Researcher: The target is an HPt domain-containing protein from the Terrabacteria group: MGKYFDYKVAMSYLGGLDSLFRKVAGSFLEEYTDFDLKVKKALVEEEASAKDYMNSKLYALLHTLKGITLNLGFKQLYDELLPILASLKSGNYEKEKIASVLNTFDASFKELKEFIF

The starting nanobody, numbered sequentially along its chain, is: QVQLQESGGGLEQPGGSLRLSCATSGVIVSRYNMGWYRQAPGKQRELVATFLAIGLEGYADFVEGRFTISRDNAKNTVYLQMNGLRPEDTAVYYCHARPALGRDFGLPQYWGQGTQVTVSS

Structure prediction before any mutation:
């Protein structure tokens, strides 16, 4: 079992339905292939412009990701996103923590992919 | 205060149909993984169907295509259309809500009071 993906956690959110898990996982693996690039671009652009979080693409990307993590058993990724989203709401960019989230995202994506295939 | 109120249960013949409704207040159904569970006397509560906050649904294997879960965000209501009813479907059916989107700071899960479905030969 990998460190970043927990199937039992995913099952607790999906009512124990493997078929539903595979629908969610398949969609995620397809849609999130360039997520790192999107986050890095948004961080560079918005650090320079000091955007309010309501108009922040960075916030939207991370908030959307948080919304699917528990369905996929990404407990560590979920836990790391909470303080970053709170900091962004307060106008604080924590670049080192965002970089850590991207590393955790990559590991979670990889473990899920290996579990599916 | 969160309330989940089930309705639509009753007595049916094998092969018949029922539509269960779960009217909710105090939650926004589009932010929750909504579900229908059932419990027959002497048995553990088991999942029947779930409708994820992200808009995907799933069914337990015993449903065999007979039931359909749906969500109406405008009415803040979740439904279970039950067709091809069998005596084995006899149980109390519970609506369930688990936080999944938009709210993430330890909000509890919620259960309705249940509605009885009885399928008699």
């Amino acid at each position: 079992m990998g460190k970043y993906f927990d199937y039992k956690v995913a099952m607790s959110y999906l009512g124990g339905l493997d078929s539903l898990f595979r629908k969610v996982a398949g969609s995620f693996l397809e849609e999130y292939t360039d997520f790192d690039l999107k986050v890095k671009k948004a961080l560079v652009e918005e650090e320079a412009s000091a955007k309010d979080y309501m108009n922040s693409k960075l916030y939207a990307l991370l908030h959307t990701l948080k919304g699917i993590t528990l369905n996929l058993g990404f407990k560590q990724l979920y836990d790391e996103l909470l303080p970053i989203l709170a900091s962004l709401k307060s106008g604080n960019y924590e670049k080192e923590k965002i970089a850590s989230v991207l590393n955790t995202f990559d590991a979670s994506f990889k473990e899920l992919k290996e579990f599916i295939f | 205060q969160v309330q989940l109120q089930e309705s639509g249960g009753g007595l049916e013949q094998p092969g018949g149909s029922l539509r269960l409704s779960c009217a909710t207040s105090g939650v926004i159904v589009s932010r929750y993984n909504m579900g229908w569970y059932r419990q027959a006397p002497g048995k553990q509560r088991e999942l029947v169907a779930t409708f994820l906050a992200i808009g995907l649904e799933g069914y337990a294997d015993f449903v065999e295509g007979r039931f359909t879960i749906s969500r109406d965000n405008a009415k803040n209501t979740v439904y279970l259309q039950m067709n091809g009813l069998r005596p084995e479907d006899t149980a109390v059916y519970y609506c369930h809500a688990r936080p999944a989107l938009g709210r993430d700071f330890g909000l509890p899960q919620y259960w309705g009071q249940g509605t009885q479905v009885t399928v008699s030969s």

Modeller: All structures and binding effects discussed here are computed predictions rather than measurements.

Researcher: Take Leu101Gly, in the binder's CDR3. The leucine rests against target Gly67.

Modeller: The swap is predicted to be beneficial, and this mutant becomes the incumbent. The glycine only grazes target Tyr78, so the gain may come from shedding bulk or freeing the loop's backbone.

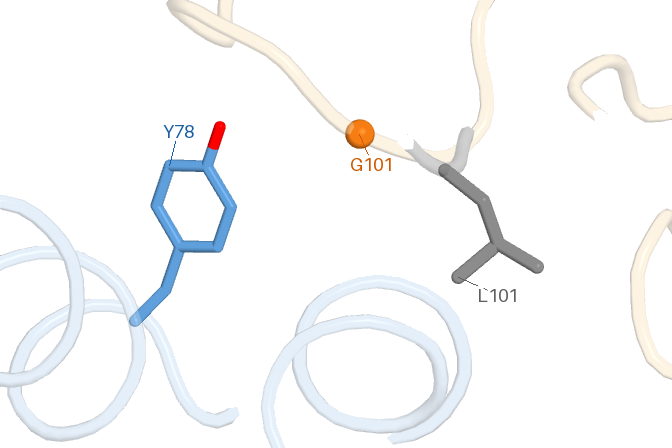
Leu101Gly near target Tyr78, with the old binder overlaid on the new pose, the old side chain gray, the new residue orange and the target blue. Throughout, dashed lines are the polar contacts of just the one model drawn; some don't hold up in repeat predictions, and the text doesn't count them.

Researcher: What about Gly58Leu in CDR2? The glycine just brushes target Leu17 and Leu20.

Modeller: That mutant is predicted to bind far worse, and it has no reliable pose. The leucine neighbours suit it chemically, but there is probably no room for it.

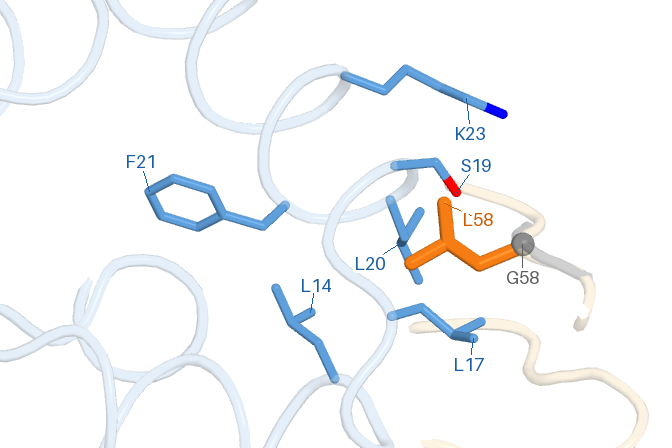
Gly58Leu laid onto the earlier pose, near target Leu14, Leu17, Leu20 and Phe21.

Researcher: And Leu56Pro/Gly58Arg, both in CDR2? Leu56 leans on target Val24, and Gly58 lies beside target Leu17 and Leu20.

Modeller: The pair is expected to reduce affinity sharply, leaving no trustworthy placement. Proline could distort the backbone and arginine could crowd the interface, but their effects can't be separated.

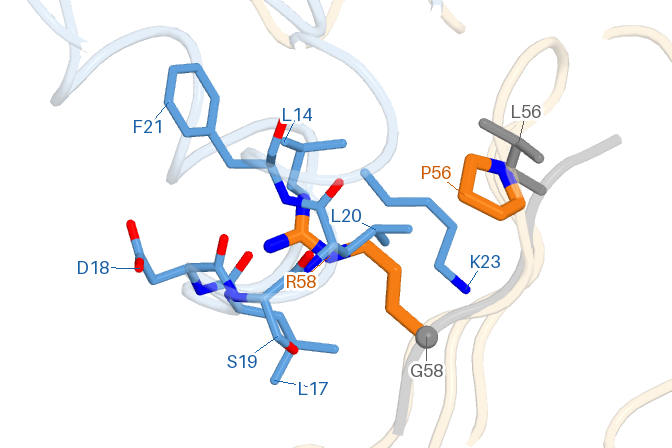
Leu56Pro/Gly58Arg laid onto the earlier pose, near target Leu17, Asp18, Leu20 and Lys23.

Researcher: How does Gly102Leu fare? This CDR3 glycine makes a backbone hydrogen bond to target Tyr78.

Modeller: It is predicted to be deleterious. The bond disappears, and the leucine only skims target Lys66 and Tyr78. The loop may need glycine's flexibility to present its backbone there.

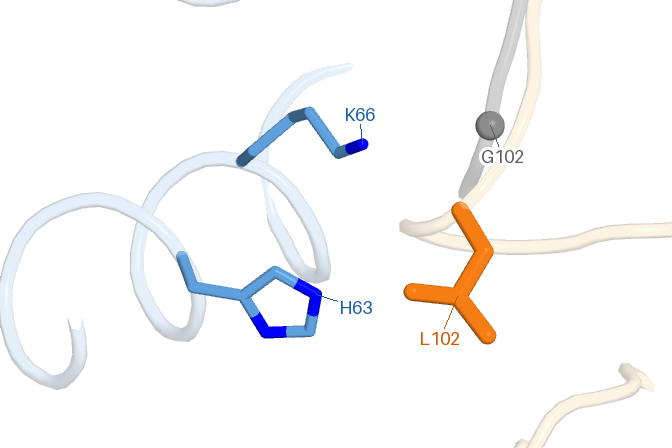
Gly102Leu near target His63 and Lys66, with the old binder overlaid on the new pose.

Researcher: Consider Leu56Phe, at the CDR2 position that sits against target Val24.

Modeller: This is expected to enhance affinity greatly, and it becomes the incumbent, keeping Gly101. The ring lies across target Lys23, Val24 and Ser27, and covering more of that helix probably explains the gain. Elsewhere, binder Arg103 picks up target Leu82, while binder Ile54 loses Val24.

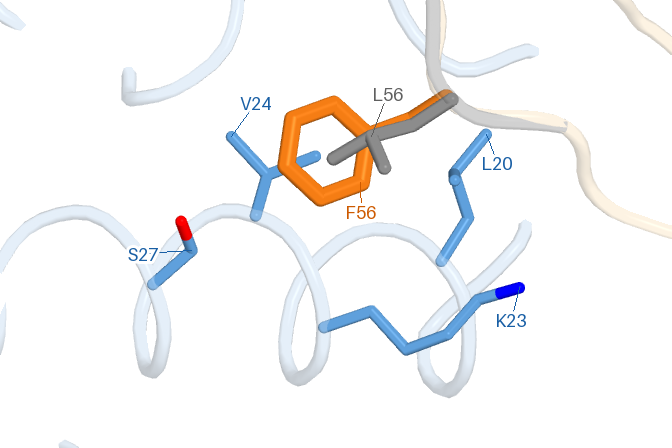
Leu56Phe with target Leu20, Lys23, Val24 and Ser27.

Researcher: What of Thr50Ala/Gly58Leu in CDR2? Both original residues lightly touch target Leu17 and Leu20, and Thr50 also reaches target Leu14.

Modeller: A much weaker binder is predicted, with no dependable pose. Trimming the threonine evidently doesn't make room for Leu58, which was already very unfavorable alone.

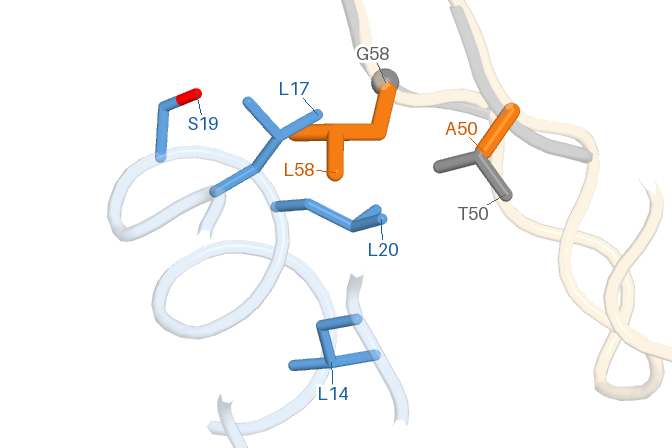
Thr50Ala/Gly58Leu laid onto the earlier pose, near target Leu14, Leu17, Ser19 and Leu20.

Researcher: Now Arg98Thr/Gly102Trp in CDR3. Arg98 hydrogen-bonds to the backbone of target Ser12 and lies against target Tyr13, while Gly102 has its bond to target Tyr78.

Modeller: Together they are predicted to be deleterious. Thr98 keeps no lasting contact, and the backbone of Trp102 bonds to Tyr13 instead of Tyr78. Binder Asn33 loses its hydrogen bonds to target Tyr13 and Asn71, and binder Arg103 leaves target Leu82. The loop seems to rearrange, though either swap could be responsible.

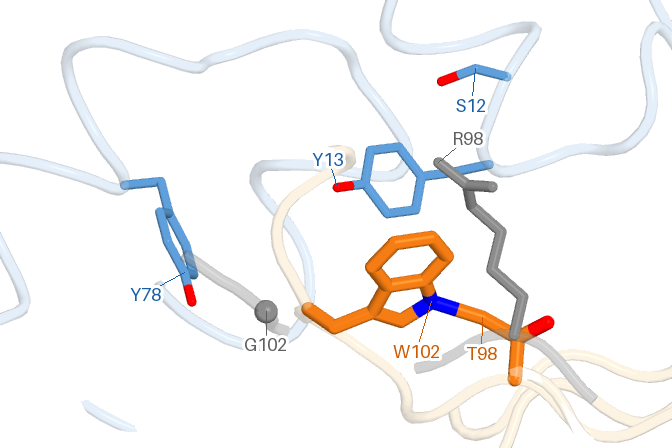
Arg98Thr/Gly102Trp with target Ser12, Tyr13 and Tyr78.

Researcher: And Arg98Val alone, replacing the residue that engages target Ser12 and Tyr13?

Modeller: It is predicted to bind worse. Valine still meets Tyr13, but its short, nonpolar side chain cannot hydrogen-bond to Ser12, which is the likely cost. Binder Arg103 also loses target Leu82.

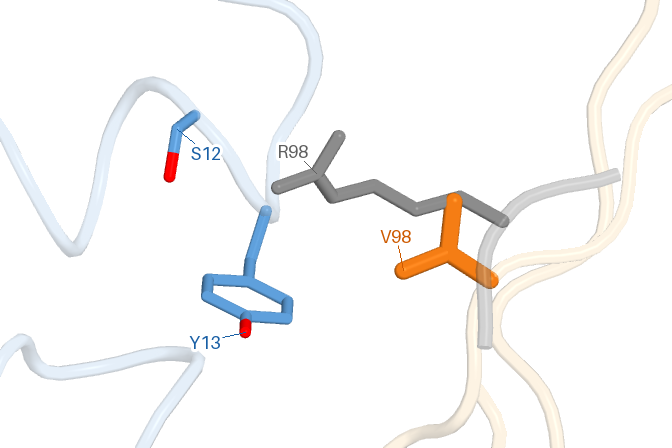
Arg98Val with target Ser12 and Tyr13.

Researcher: What happens with Glu57Trp in CDR2? The glutamate's backbone hydrogen-bonds to target Lys23.

Modeller: The predicted effect is neutral, so the incumbent stays. Tryptophan keeps the bond, which suggests the side chain matters little. Binder Ile54 and Phe105 gain contact with target Val24 and Tyr78 respectively, while binder Arg103 loses target Leu82.

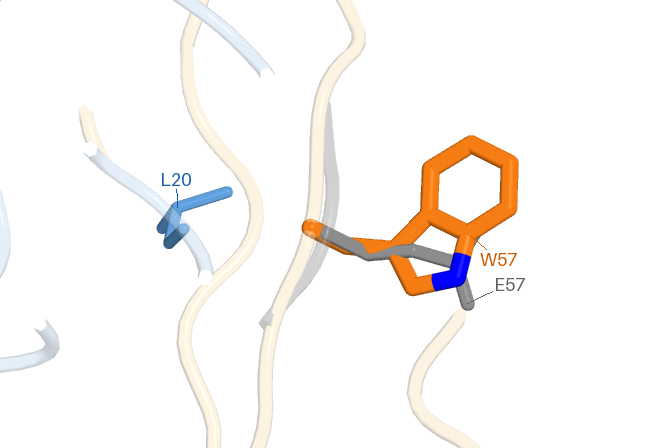
Glu57Trp near target Leu20.

Researcher: How about Pro99Phe in CDR3? The proline has only a glancing contact with target Tyr13.

Modeller: This mutant is predicted to bind about as well as the incumbent and isn't kept. The ring likewise just grazes Tyr13, apparently finding no new surface to cover. Binder Arg103 again slips off target Leu82.

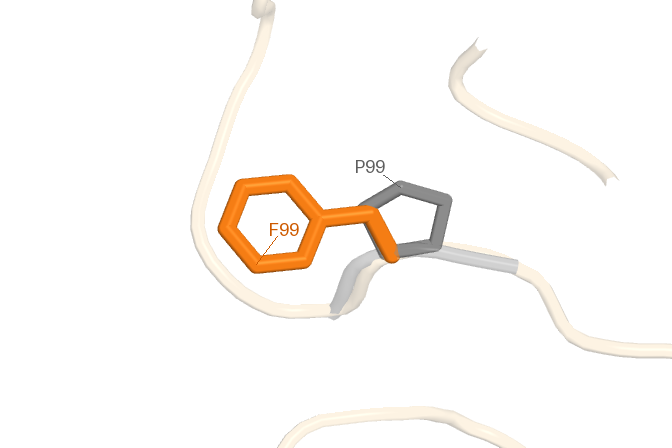
Pro99Phe, with no target residue close enough to be drawn.

Researcher: Take Gly58Tyr/Tyr59Lys in CDR2. Both original residues brush target Leu17, with Gly58 also near target Leu20 and Tyr59 near target Ser19.

Modeller: These swaps are predicted to be strongly deleterious, and no credible pose emerges. Lys59 may contribute, but every mutant with a large residue at 58 has behaved this way, pointing to a lack of space.

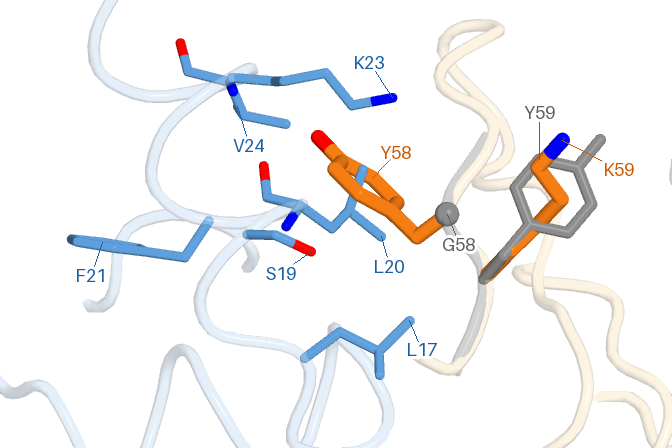
Gly58Tyr/Tyr59Lys laid onto the earlier pose, near target Leu17, Ser19, Leu20 and Lys23.

Researcher: What about Pro99Gly/Arg103Ala in CDR3? Pro99 skims target Tyr13, and Arg103 rests on target Leu82.

Modeller: The pair is expected to enhance affinity, so both swaps join Phe56 and Gly101 in the incumbent. Gly99 still skims Tyr13, and Ala103 lightly touches target Lys66. Binder Gly101 gains a backbone hydrogen bond to Lys66, and binder Ile54 returns to target Val24. A suppler, less bulky loop may settle better, though neither swap can be credited alone.

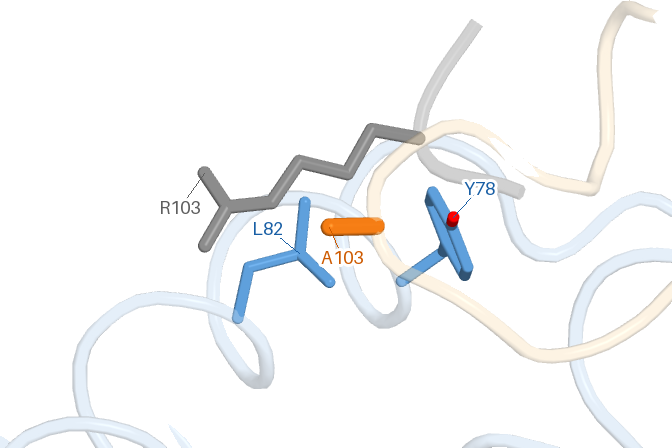
Arg103Ala near target Tyr78 and Leu82, with the old binder overlaid on the new pose.

Researcher: Then Gly101Asp, where the glycine's backbone now bonds to target Lys66?

Modeller: It is predicted to bind worse. Aspartate forms a salt bridge with Lys66 in place of the backbone bond. That may be a poor trade, since both charges must shed water and the loop loses glycine's freedom.

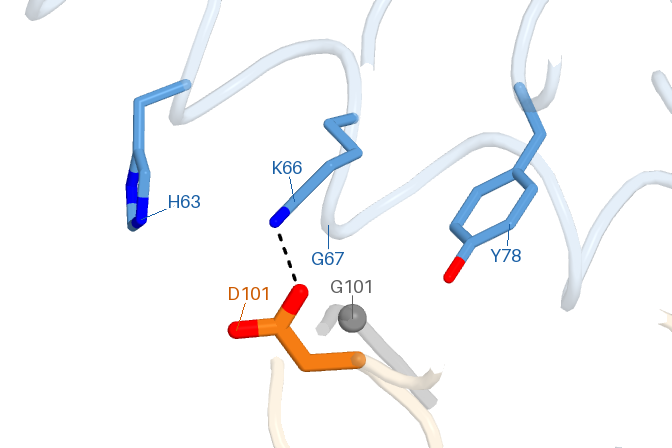
Gly101Asp with target His63, Lys66, Gly67 and Tyr78.

Researcher: Consider Asn33Glu/Gly99Val. Asn33, in CDR1, hydrogen-bonds to target Asn71 and the backbone of target Tyr13, which Gly99 only grazes.

Modeller: A large drop in affinity is expected, and the binder's placement becomes uncertain. Glutamate is longer, charged and unable to donate hydrogen bonds as asparagine does, but the valine could also be to blame.

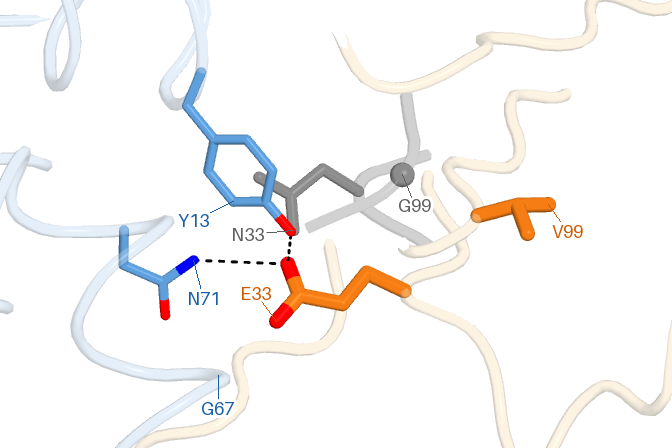
Asn33Glu/Gly99Val with target Tyr13, Gly67 and Asn71.

Researcher: What of Arg98Lys/Gly106Glu in CDR3? Arg98 engages target Ser12 and Tyr13, and Gly106 lies at the edge of target Tyr78.

Modeller: The combination is predicted to be neutral, leaving the incumbent in place. Lysine keeps both the bond to Ser12's backbone and the contact with Tyr13, so another long hydrogen-bond donor seems to serve. Glu106 makes no persistent contact, and binder Ile54 loses target Val24.

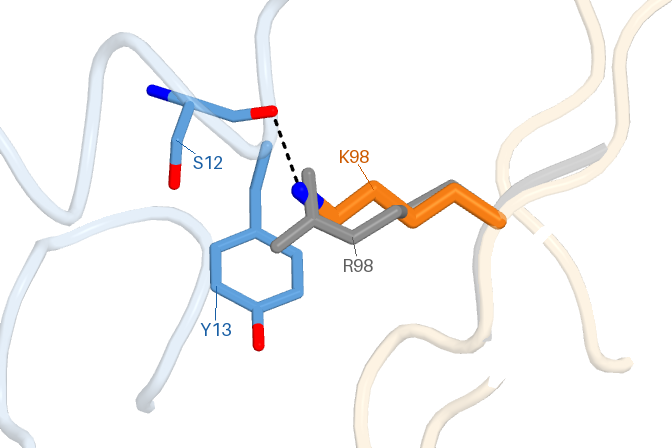
Arg98Lys with target Ser12 and Tyr13.

Researcher: And Gly99Leu, at the CDR3 position that brushes target Tyr13?

Modeller: That swap is predicted to be deleterious. Leucine brushes Tyr13 just as lightly, so the contacts don't explain it. Since proline and phenylalanine fared alike earlier, glycine's flexibility may matter more than side-chain size.

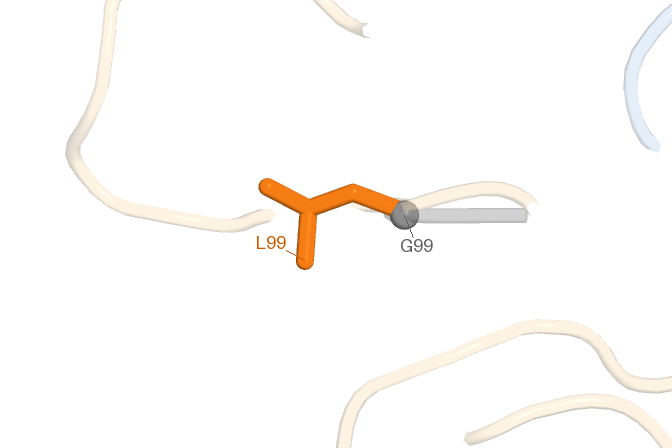
Gly99Leu, with no target residue near enough to be shown.

Researcher: How does Asn33Leu do, given the asparagine's hydrogen bonds to target Tyr13 and Asn71?

Modeller: The mutant is predicted to bind far worse, and its pose shifts. Leucine makes neither bond and settles against target Leu70. Binder Ala53 now meets target Gly67 and Ile68 and bonds through its backbone to Asn71. Meanwhile, binder Leu52 loses target Leu14 and Leu20, and binder Glu57 loses target Lys23. The asparagine's bonds probably hold the wider interface in register.

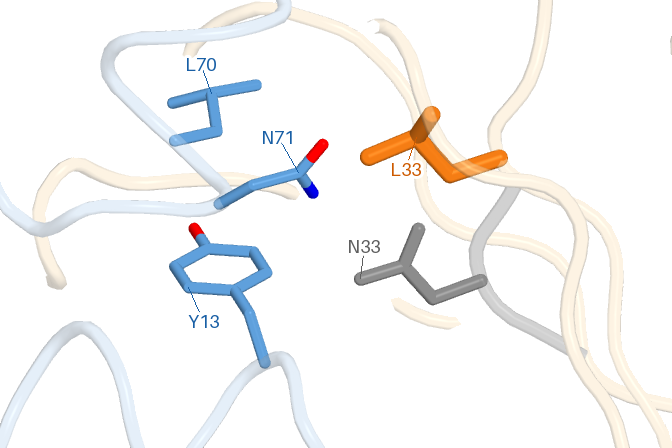
Asn33Leu with target Tyr13, Leu70 and Asn71.

Researcher: What about Gly101Leu, restoring the starting residue where glycine bonds to target Lys66?

Modeller: It is expected to reduce affinity. Leucine returns to target Gly67, and the backbone bond is lost. As with aspartate, a side chain here seems to hinder the loop's preferred shape.

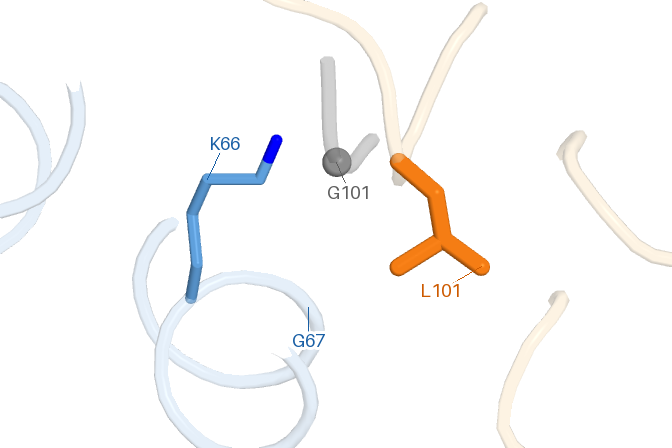
Gly101Leu with target Lys66 and Gly67.

Researcher: And Gly106Ile in CDR3, where the glycine makes only a faint contact with target Tyr78?

Modeller: This one is predicted to bind worse. Ile106 and binder Phe105 both reach target Val9, Phe105's backbone bonds to target Tyr13, and binder Arg98 gains a bond to target Ser12. However, binder Gly101 loses its bond to target Lys66. The new contacts may pull the loop away from a better arrangement.

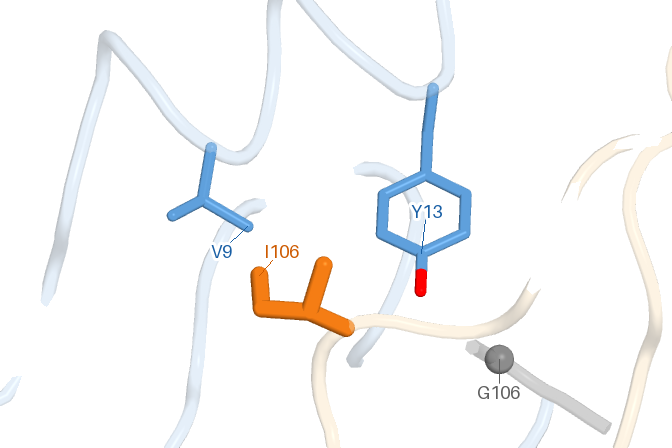
Gly106Ile near target Val9 and Tyr13, with the old binder overlaid on the new pose.

Researcher: Which design comes out best overall?

Modeller: The one carrying Leu56Phe/Pro99Gly/Leu101Gly/Arg103Ala. It is predicted to bind far better than the start, with a confidently modelled interface. Its sequence is: QVQLQESGGGLEQPGGSLRLSCATSGVIVSRYNMGWYRQAPGKQRELVATFLAIGFEGYADFVEGRFTISRDNAKNTVYLQMNGLRPEDTAVYYCHARGAGGADFGLPQYWGQGTQVTVSS

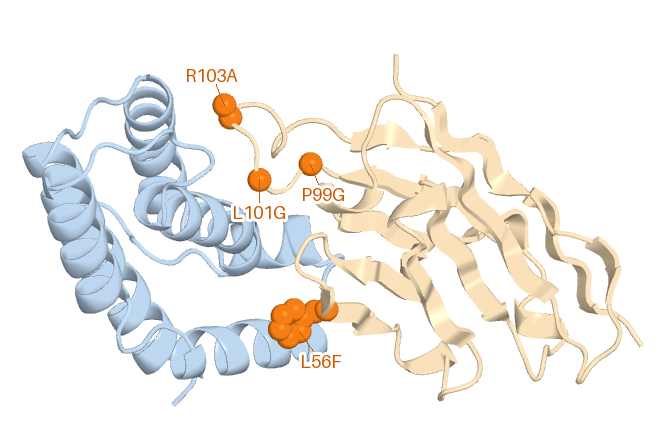
The final complex, with the target pale blue, the binder pale orange and the side chains that differ from the start as orange spheres.

Researcher: So what does this target want from a binder?

Modeller: The predictions favor nonpolar coverage combined with a few well-placed hydrogen bonds. On the binder, aromatic Phe56 spans target Lys23, Val24 and Ser27. Binder Ile54 also meets Val24, binder Leu52 covers target Leu14 and Leu20, and framework Leu47 covers target Gly15 and Leu17, though these three were never varied.

For the hydrogen bonds, they favor asparagine at binder position 33, facing target Tyr13 and Asn71, and a long donor such as arginine or lysine at 98, reaching the backbone of target Ser12. Binder positions 57 and 101 bond through their backbones to target Lys23 and Lys66 respectively. The former tolerates tryptophan, whereas the latter does best as glycine.

They also favor a lean, flexible CDR3, with glycine at 99 and 102 and with alanine at 103, which was only tried together with Gly99. The changes to avoid are bulk at binder position 58, loss of Asn33, a short nonpolar residue at 98, and large hydrophobic residues at 101, 102 or 106, even when they add contacts.